Binding changes in a minibinder against a LytTR-type domain

The target is an HTH LytTR-type domain-containing protein from the Bacteroidota/Chlorobiota group.

Target sequence: MNEPTRLSLHDKVLFEDGSHCCLVALREVRYFETFGNYSKTFFPEGSLLIHRSLNYLESRLPSDHFFRANRQFIVNFSHIQNVHLLKDSTYSIVMSCGKQINISRRRSAAFRELLCL

Starting minibinder sequence: QELDIDSRNAEIVSLEDEEGDYEYPFQALFYKDKKGKKKIYVKLKVYPAGADDDDDAVATVESFFDREDDENVDIEALYDEAVAAVQ

In silico complex, binder last:
Amino acid sequence: MNEPTRLSLHDKVLFEDGSHCCLVALREVRYFETFGNYSKTFFPEGSLLIHRSLNYLESRLPSDHFFRANRQFIVNFSHIQNVHLLKDSTYSIVMSCGKQINISRRRSAAFRELLCL
Amino acid sequence: QELDIDSRNAEIVSLEDEEGDYEYPFQALFYKDKKGKKKIYVKLKVYPAGADDDDDAVATVESFFDREDDENVDIEALYDEAVAAVQ
């Protein structure tokens, strides 16, 4: 039984789909993509749609490793491969799998602060 | 809202468009229900430009469609219909 307020990067999270279960370590999750009250979770072995919104996930995920990039995505810092500063002072990131995600203007200041040094 | 979804076979297709003072993020979820029937759930949300909070949406259009196995889906046509429905 697990009751933490926030999950640890090393925790494994159980994803259920009816009678099937998938146990995924949070450190392996690359990013989450919203679809309303659902989020698609992306990891090396594939992806899984879970019945949790990004707002919910933002409250549960370790905030020092996962960042709400915009309305559509939460990203894992450990899987960011490249960061590009755009002309409008926002950022575009490329994940280790090749996915390109933009950091929204409103969240770019917070993102910059997390880019240590 | 809870959908009858096979979570391992869902695919999200997204379009984004900006027009005037608004943003029009559009998503189509391609999925199978638990009986194996192919479905499409389409969602358009309209936000003031620069809005970052899901609660800032000023309009939402949702539609559900059944899909044949070999049917090609014109995502841009679905987007255009959703935009027309908000305007």

All structures and binding outcomes here are computed predictions, not measurements.

How would you characterise the predicted outcome of the binder changes I5R and D53E? Binding is greatly impaired relative to the template, meaning the best design so far, here the starting one. Binder loop residue I5 rests against target Y38 and L49, while D53, in another loop, only grazes target R71 and R106. The mutant has no reliable pose. A charge may suit I5's hydrophobic neighbours poorly, but neither change is tested alone.

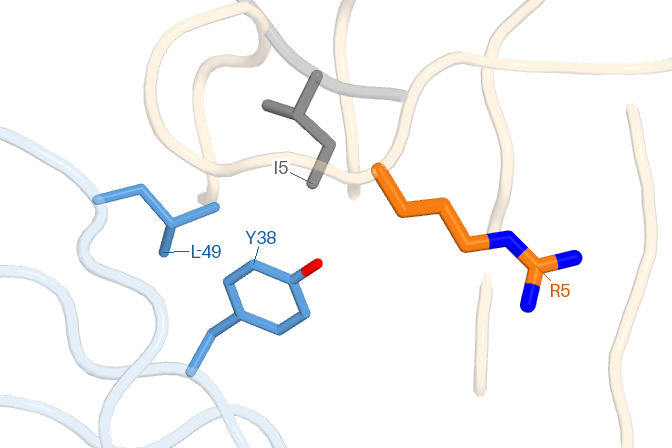
I5R laid onto the earlier pose near target Y38 and L49, with the old side chain gray, the new one orange and target residues blue. In every panel, a dashed line is a polar contact in that particular model; the text counts only contacts that most of the models share.

What is the expected effect of D33T on affinity? A large decrease. D33, in the binder's second strand, has no lasting contact with the target, yet the mutant cannot be placed with confidence. The contacts do not explain this.

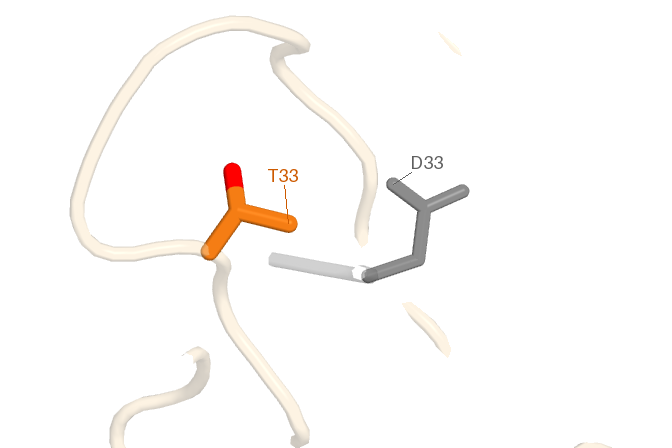
D33T laid onto the earlier pose, with no target residue near enough to draw.

True or false: I12Y is predicted to favor binding over the template? False; it strongly disfavors it. I12, in the binder's first strand, sits against target E33 and K40, and with tyrosine no convincing complex forms. The larger ring may not fit there.

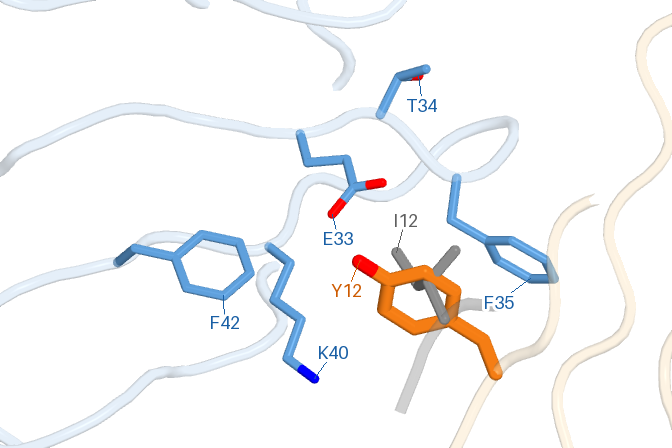
I12Y with target E33, T34, F35, K40 and F42.

Would you keep or drop the mutant with E2Y and S7Y? Drop it; predicted binding suffers. Both lie in the binder's opening loop, where position 2 meets target H51 either way. Binder Y7 retains the backbone pairing with target L49 but loses serine's hydrogen bonds to target D17, a plausible cause, though E2Y may contribute.

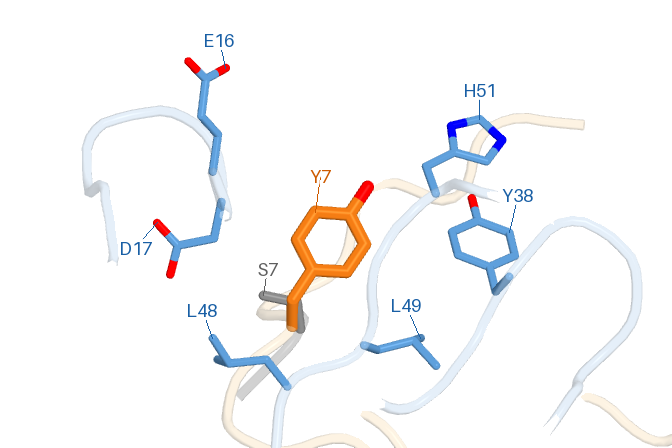
S7Y near target D17, Y38, L48 and L49.

How would you describe the modelled outcome of P25D? Improved binding. Proline, in the binder's second strand, hardly reaches target R71 and Q72, whereas aspartate forms a salt bridge with that arginine. The charge pairing probably helps, as may removing a proline from a strand, even though binder I5 slips off target Y38. This mutant becomes the template.

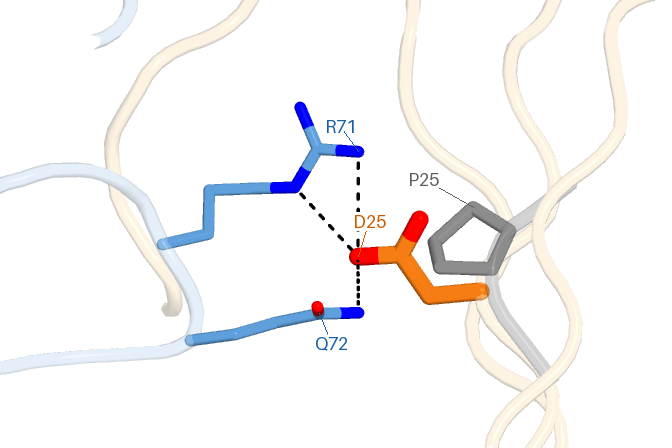
P25D with target R71 and Q72.

What is expected of affinity with R8T and Y47Q? A large decrease. Binder loop residue R8 hydrogen bonds to target H20 and lies against target L48; the shorter threonine gives up nearly all of this. In the binder's third strand, Q47 hydrogen bonds to target R71 where a ring once packed. Either loss could matter, and binder D52 also loses its bond to target S104.

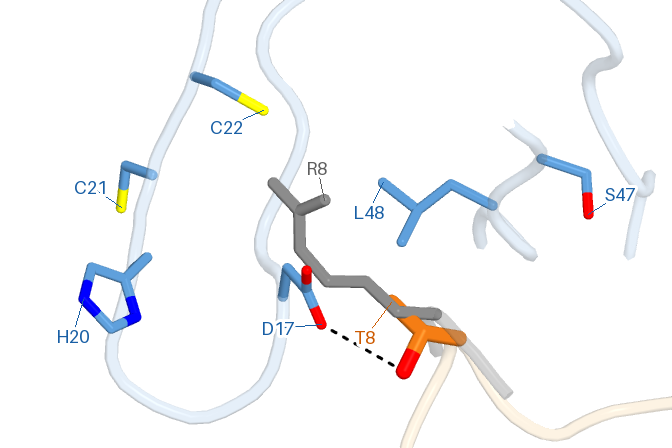
R8T near target D17, H20, S47 and L48.

True or false: R8K with D25N would favor binding in the predictions? False; the pair disfavors it heavily. Binder K8 still reaches target L48 but loses target H20, and neutral N25 cannot keep the salt bridge to target R71. Binder D52 also parts from target R107. These lost polar contacts likely explain why modest substitutions cost so much.

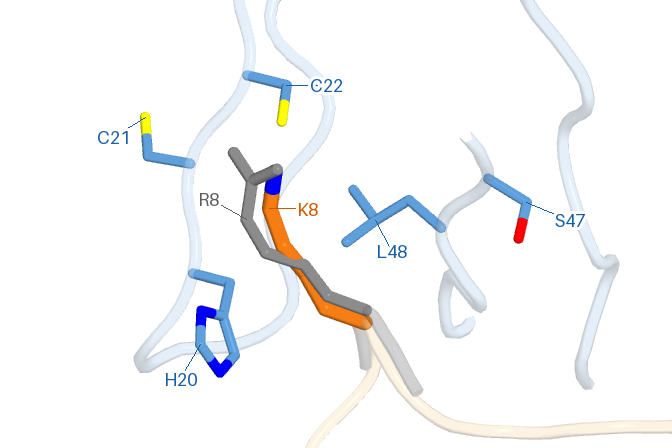
R8K near target H20, S47 and L48.

Would you keep or drop Q1R with Y41M? Either way; predicted binding hardly shifts, and the template stays. The binder's first residue only skims target Y38 and H51 in both forms. In the third strand, methionine takes over tyrosine's contact with target F35, suggesting that a hydrophobic side chain can serve there without a ring.

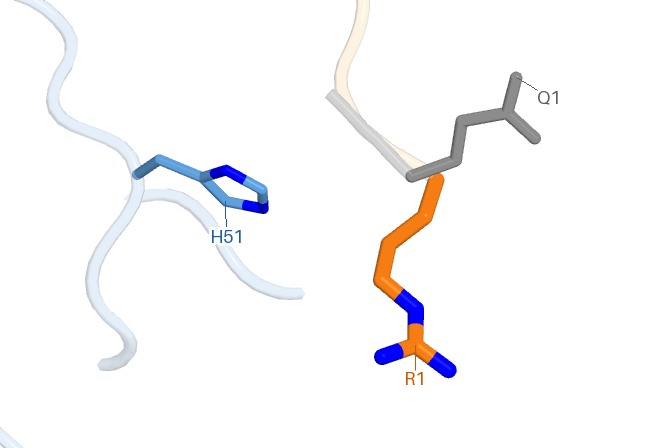
Q1R with target H51.

What is the predicted outcome of combining L3I, R8K, D25N and Y47F? Impaired binding. Binder I3, in the opening loop, preserves the contacts with target Y38, and F47 still lies against target R71. However, K8 again loses target H20, and N25 offers target R71 a hydrogen bond in place of a salt bridge. These two are the likelier culprits, though binder D54 also loses a salt bridge to target R68.

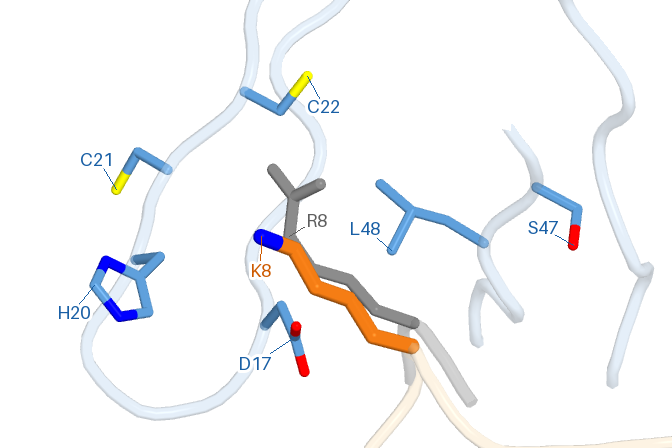
R8K near target D17, H20 and L48.

Which way is affinity expected to move with K43H? Sharply down. In the binder's third strand, histidine touches target F35 and G36 just as lysine does, so the local contacts offer no explanation. Elsewhere, binder S7 loses its backbone pairing with target L49, which may reflect a shifted fit.

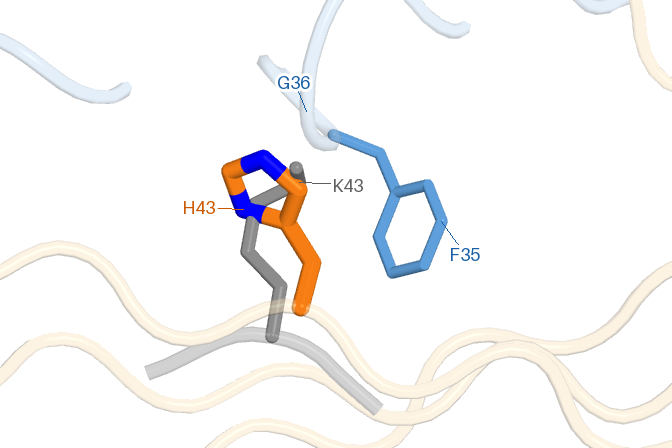
K43H with target F35 and G36.

True or false: Q27H with Y47F is predicted to favor binding? False; it disfavors it. Binder Q27, in the second strand, hydrogen bonds to the backbone of target T34 and leans on target F35. Histidine keeps only the latter contact. Since binder F47 still meets target R71, the missing bond is the more visible suspect, although Y47F is never tested alone.

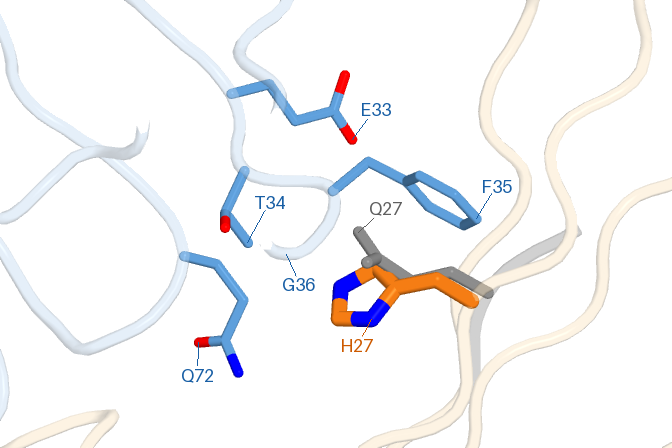
Q27H near target T34, F35 and Q72.

Would you keep or drop Y41L with K43L? Keep it; predicted binding improves, and it becomes the template. The two leucines share one face of the binder's third strand and both press against target F35, as their predecessors do. Contact with target G36 and binder D54's salt bridge to target R68 are lost. A more hydrophobic surface plausibly suits the phenyl ring, but the credit belongs to the pair.

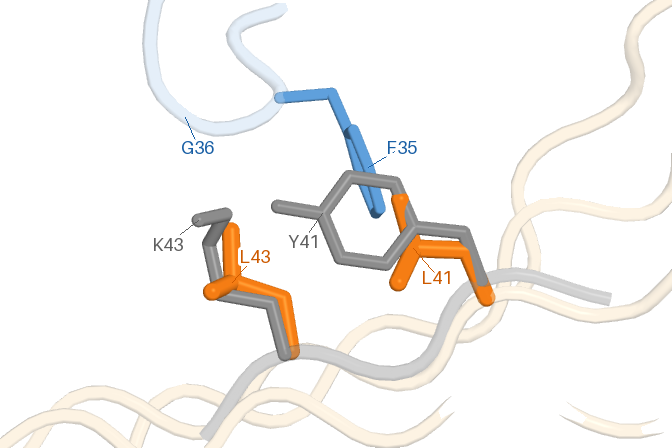
K43L and Y41L with target F35 and G36.

How would you characterise modelled binding after K34P? Impaired. Binder loop residue K34 merely brushes target G18, and proline makes no persistent contact. So small a loss explains little, though proline may restrict the loop's shape.

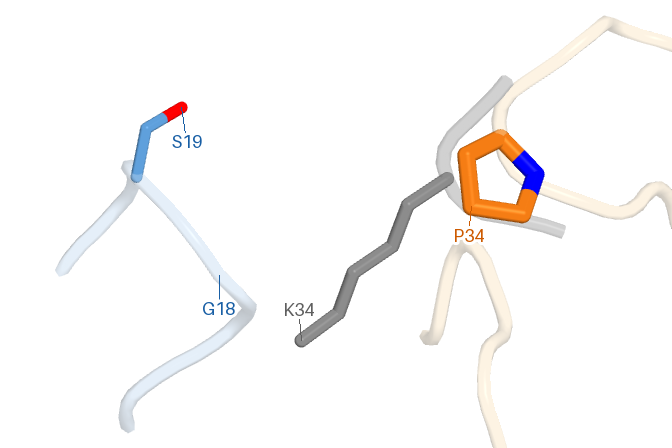
K34P with target G18 and S19.

What affinity shift is expected from Q1E, S14A, E16L and L43E? A large decrease, with no dependable pose. In the template, Q1 and first-strand S14 scarcely meet the target, E16 hydrogen bonds to target Q72, and L43 lies on target F35. Leucine cannot make that bond, and a carboxylate probably suits the ring poorly, but the four effects cannot be separated.

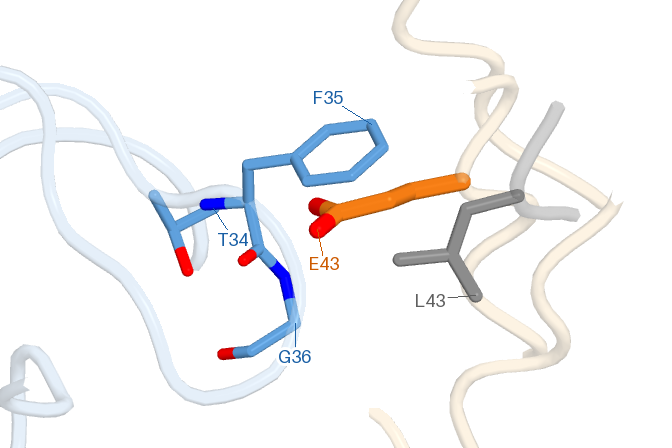
L43E laid onto the earlier pose near target T34, F35 and G36.

True or false: E16K would improve predicted binding? False; it is about the same, and the template stays. From the binder's first strand, lysine hydrogen bonds to target Q72 as glutamate does. An amide can both donate and accept hydrogen bonds, which may be why either charge is tolerated.

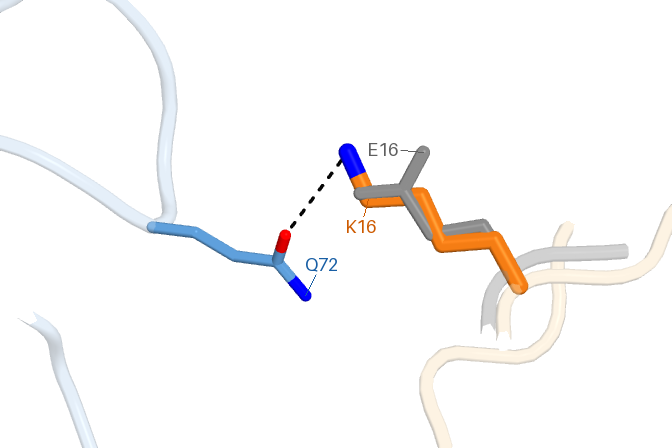
E16K with target Q72.

Would you keep or drop D55F? Drop it; predicted binding suffers badly. Binder loop residue D55 has only a glancing contact with target N55, yet the mutant finds no trustworthy pose. The contacts leave this unexplained, though a bulky hydrophobic ring might disturb the acidic loop.

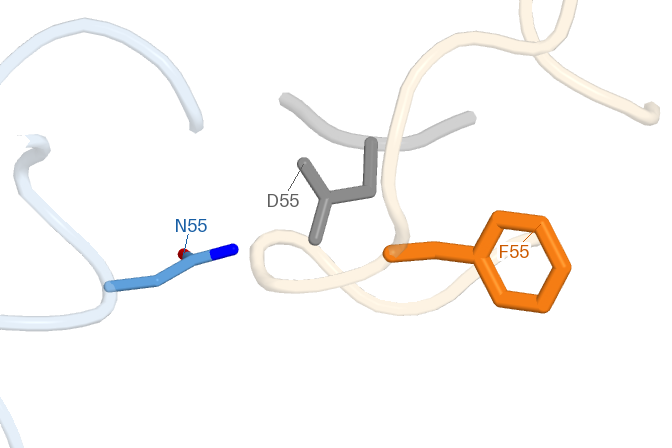
D55F with target N55.

How would you describe the computed outcome of E16K with D55E? Essentially unchanged binding, so the template stands. Binder K16 now sits near the like charge of target R71, with no evident net cost. Binder E55 keeps the negative charge and faint contact with target N55, so this position appears to accept either acid.

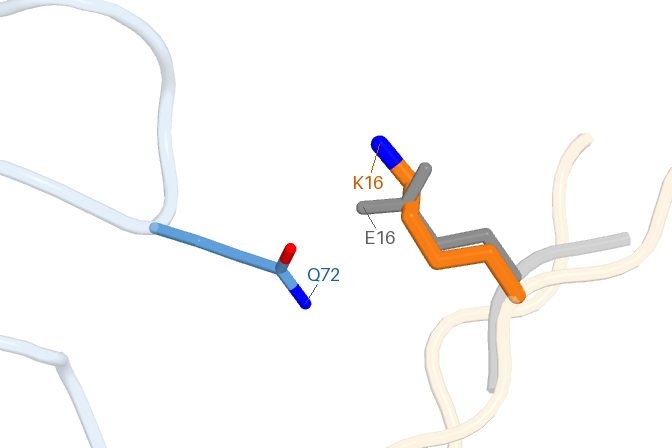
E16K beside target Q72.

What is the expected effect on affinity of E16K, A49K, D54P and A59K? An increase, and all four are carried forward. Binder K16 bonds to target Q72, while loop residue K49 and fourth-strand K59 make no sustained target contact. Where binder D54 only skirts target R68 and R71, proline nestles against target L54 and R71. In the same loop, binder D52 moves its salt bridge and backbone hydrogen bond from target R107 to R68. Proline may add packing and steady the loop, but no mutant isolates it.

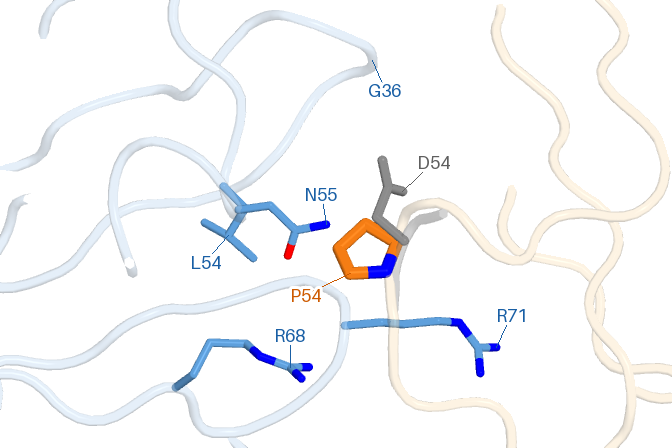
D54P near target L54, N55, R68 and R71.

This last mutant is the best design overall. It carries E16K, P25D, Y41L, K43L, A49K, D54P and A59K, has a confidently modelled interface, and is predicted to bind far better than the start.

Final sequence: QELDIDSRNAEIVSLKDEEGDYEYDFQALFYKDKKGKKKILVLLKVYPKGADDPDDAVKTVESFFDREDDENVDIEALYDEAVAAVQ

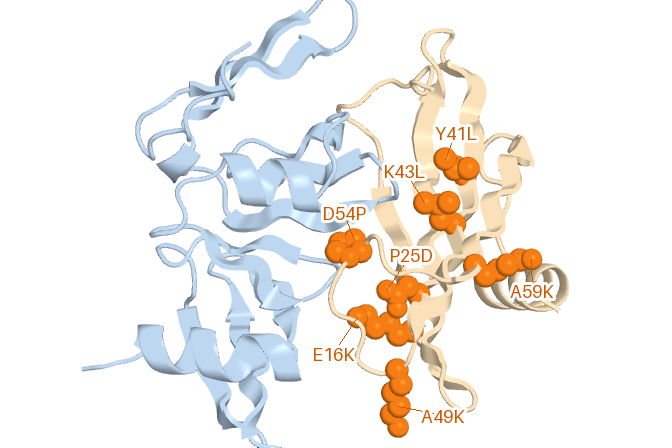
The final complex, with the target pale blue, the binder pale orange and side chains that differ from the start as orange spheres.

The predictions favor a binder that covers target F35 with leucines at 29, 41 and 43, alongside a glutamine at 27 that bonds to the target's backbone. They favor meeting target R71 with acids at binder positions 23 and 25 and tyrosine at 47. In the binder's opening loop, serine at 7 and arginine at 8 suit the target's D17, L48 and L49. In its acidic loop, aspartate at 52 pairs with a target arginine, and proline at 54 may help. Binder position 16 accepts either charge, and 41 tolerates methionine.

The changes to avoid on these predictions are tyrosine at binder position 12, histidine at 43 and phenylalanine at 55, as well as D33T and K34P, despite their having little or no target contact. Mutants that give up the polar contacts of binder S7, R8, D25 or Q27 also fare worse, although that evidence comes from combined changes.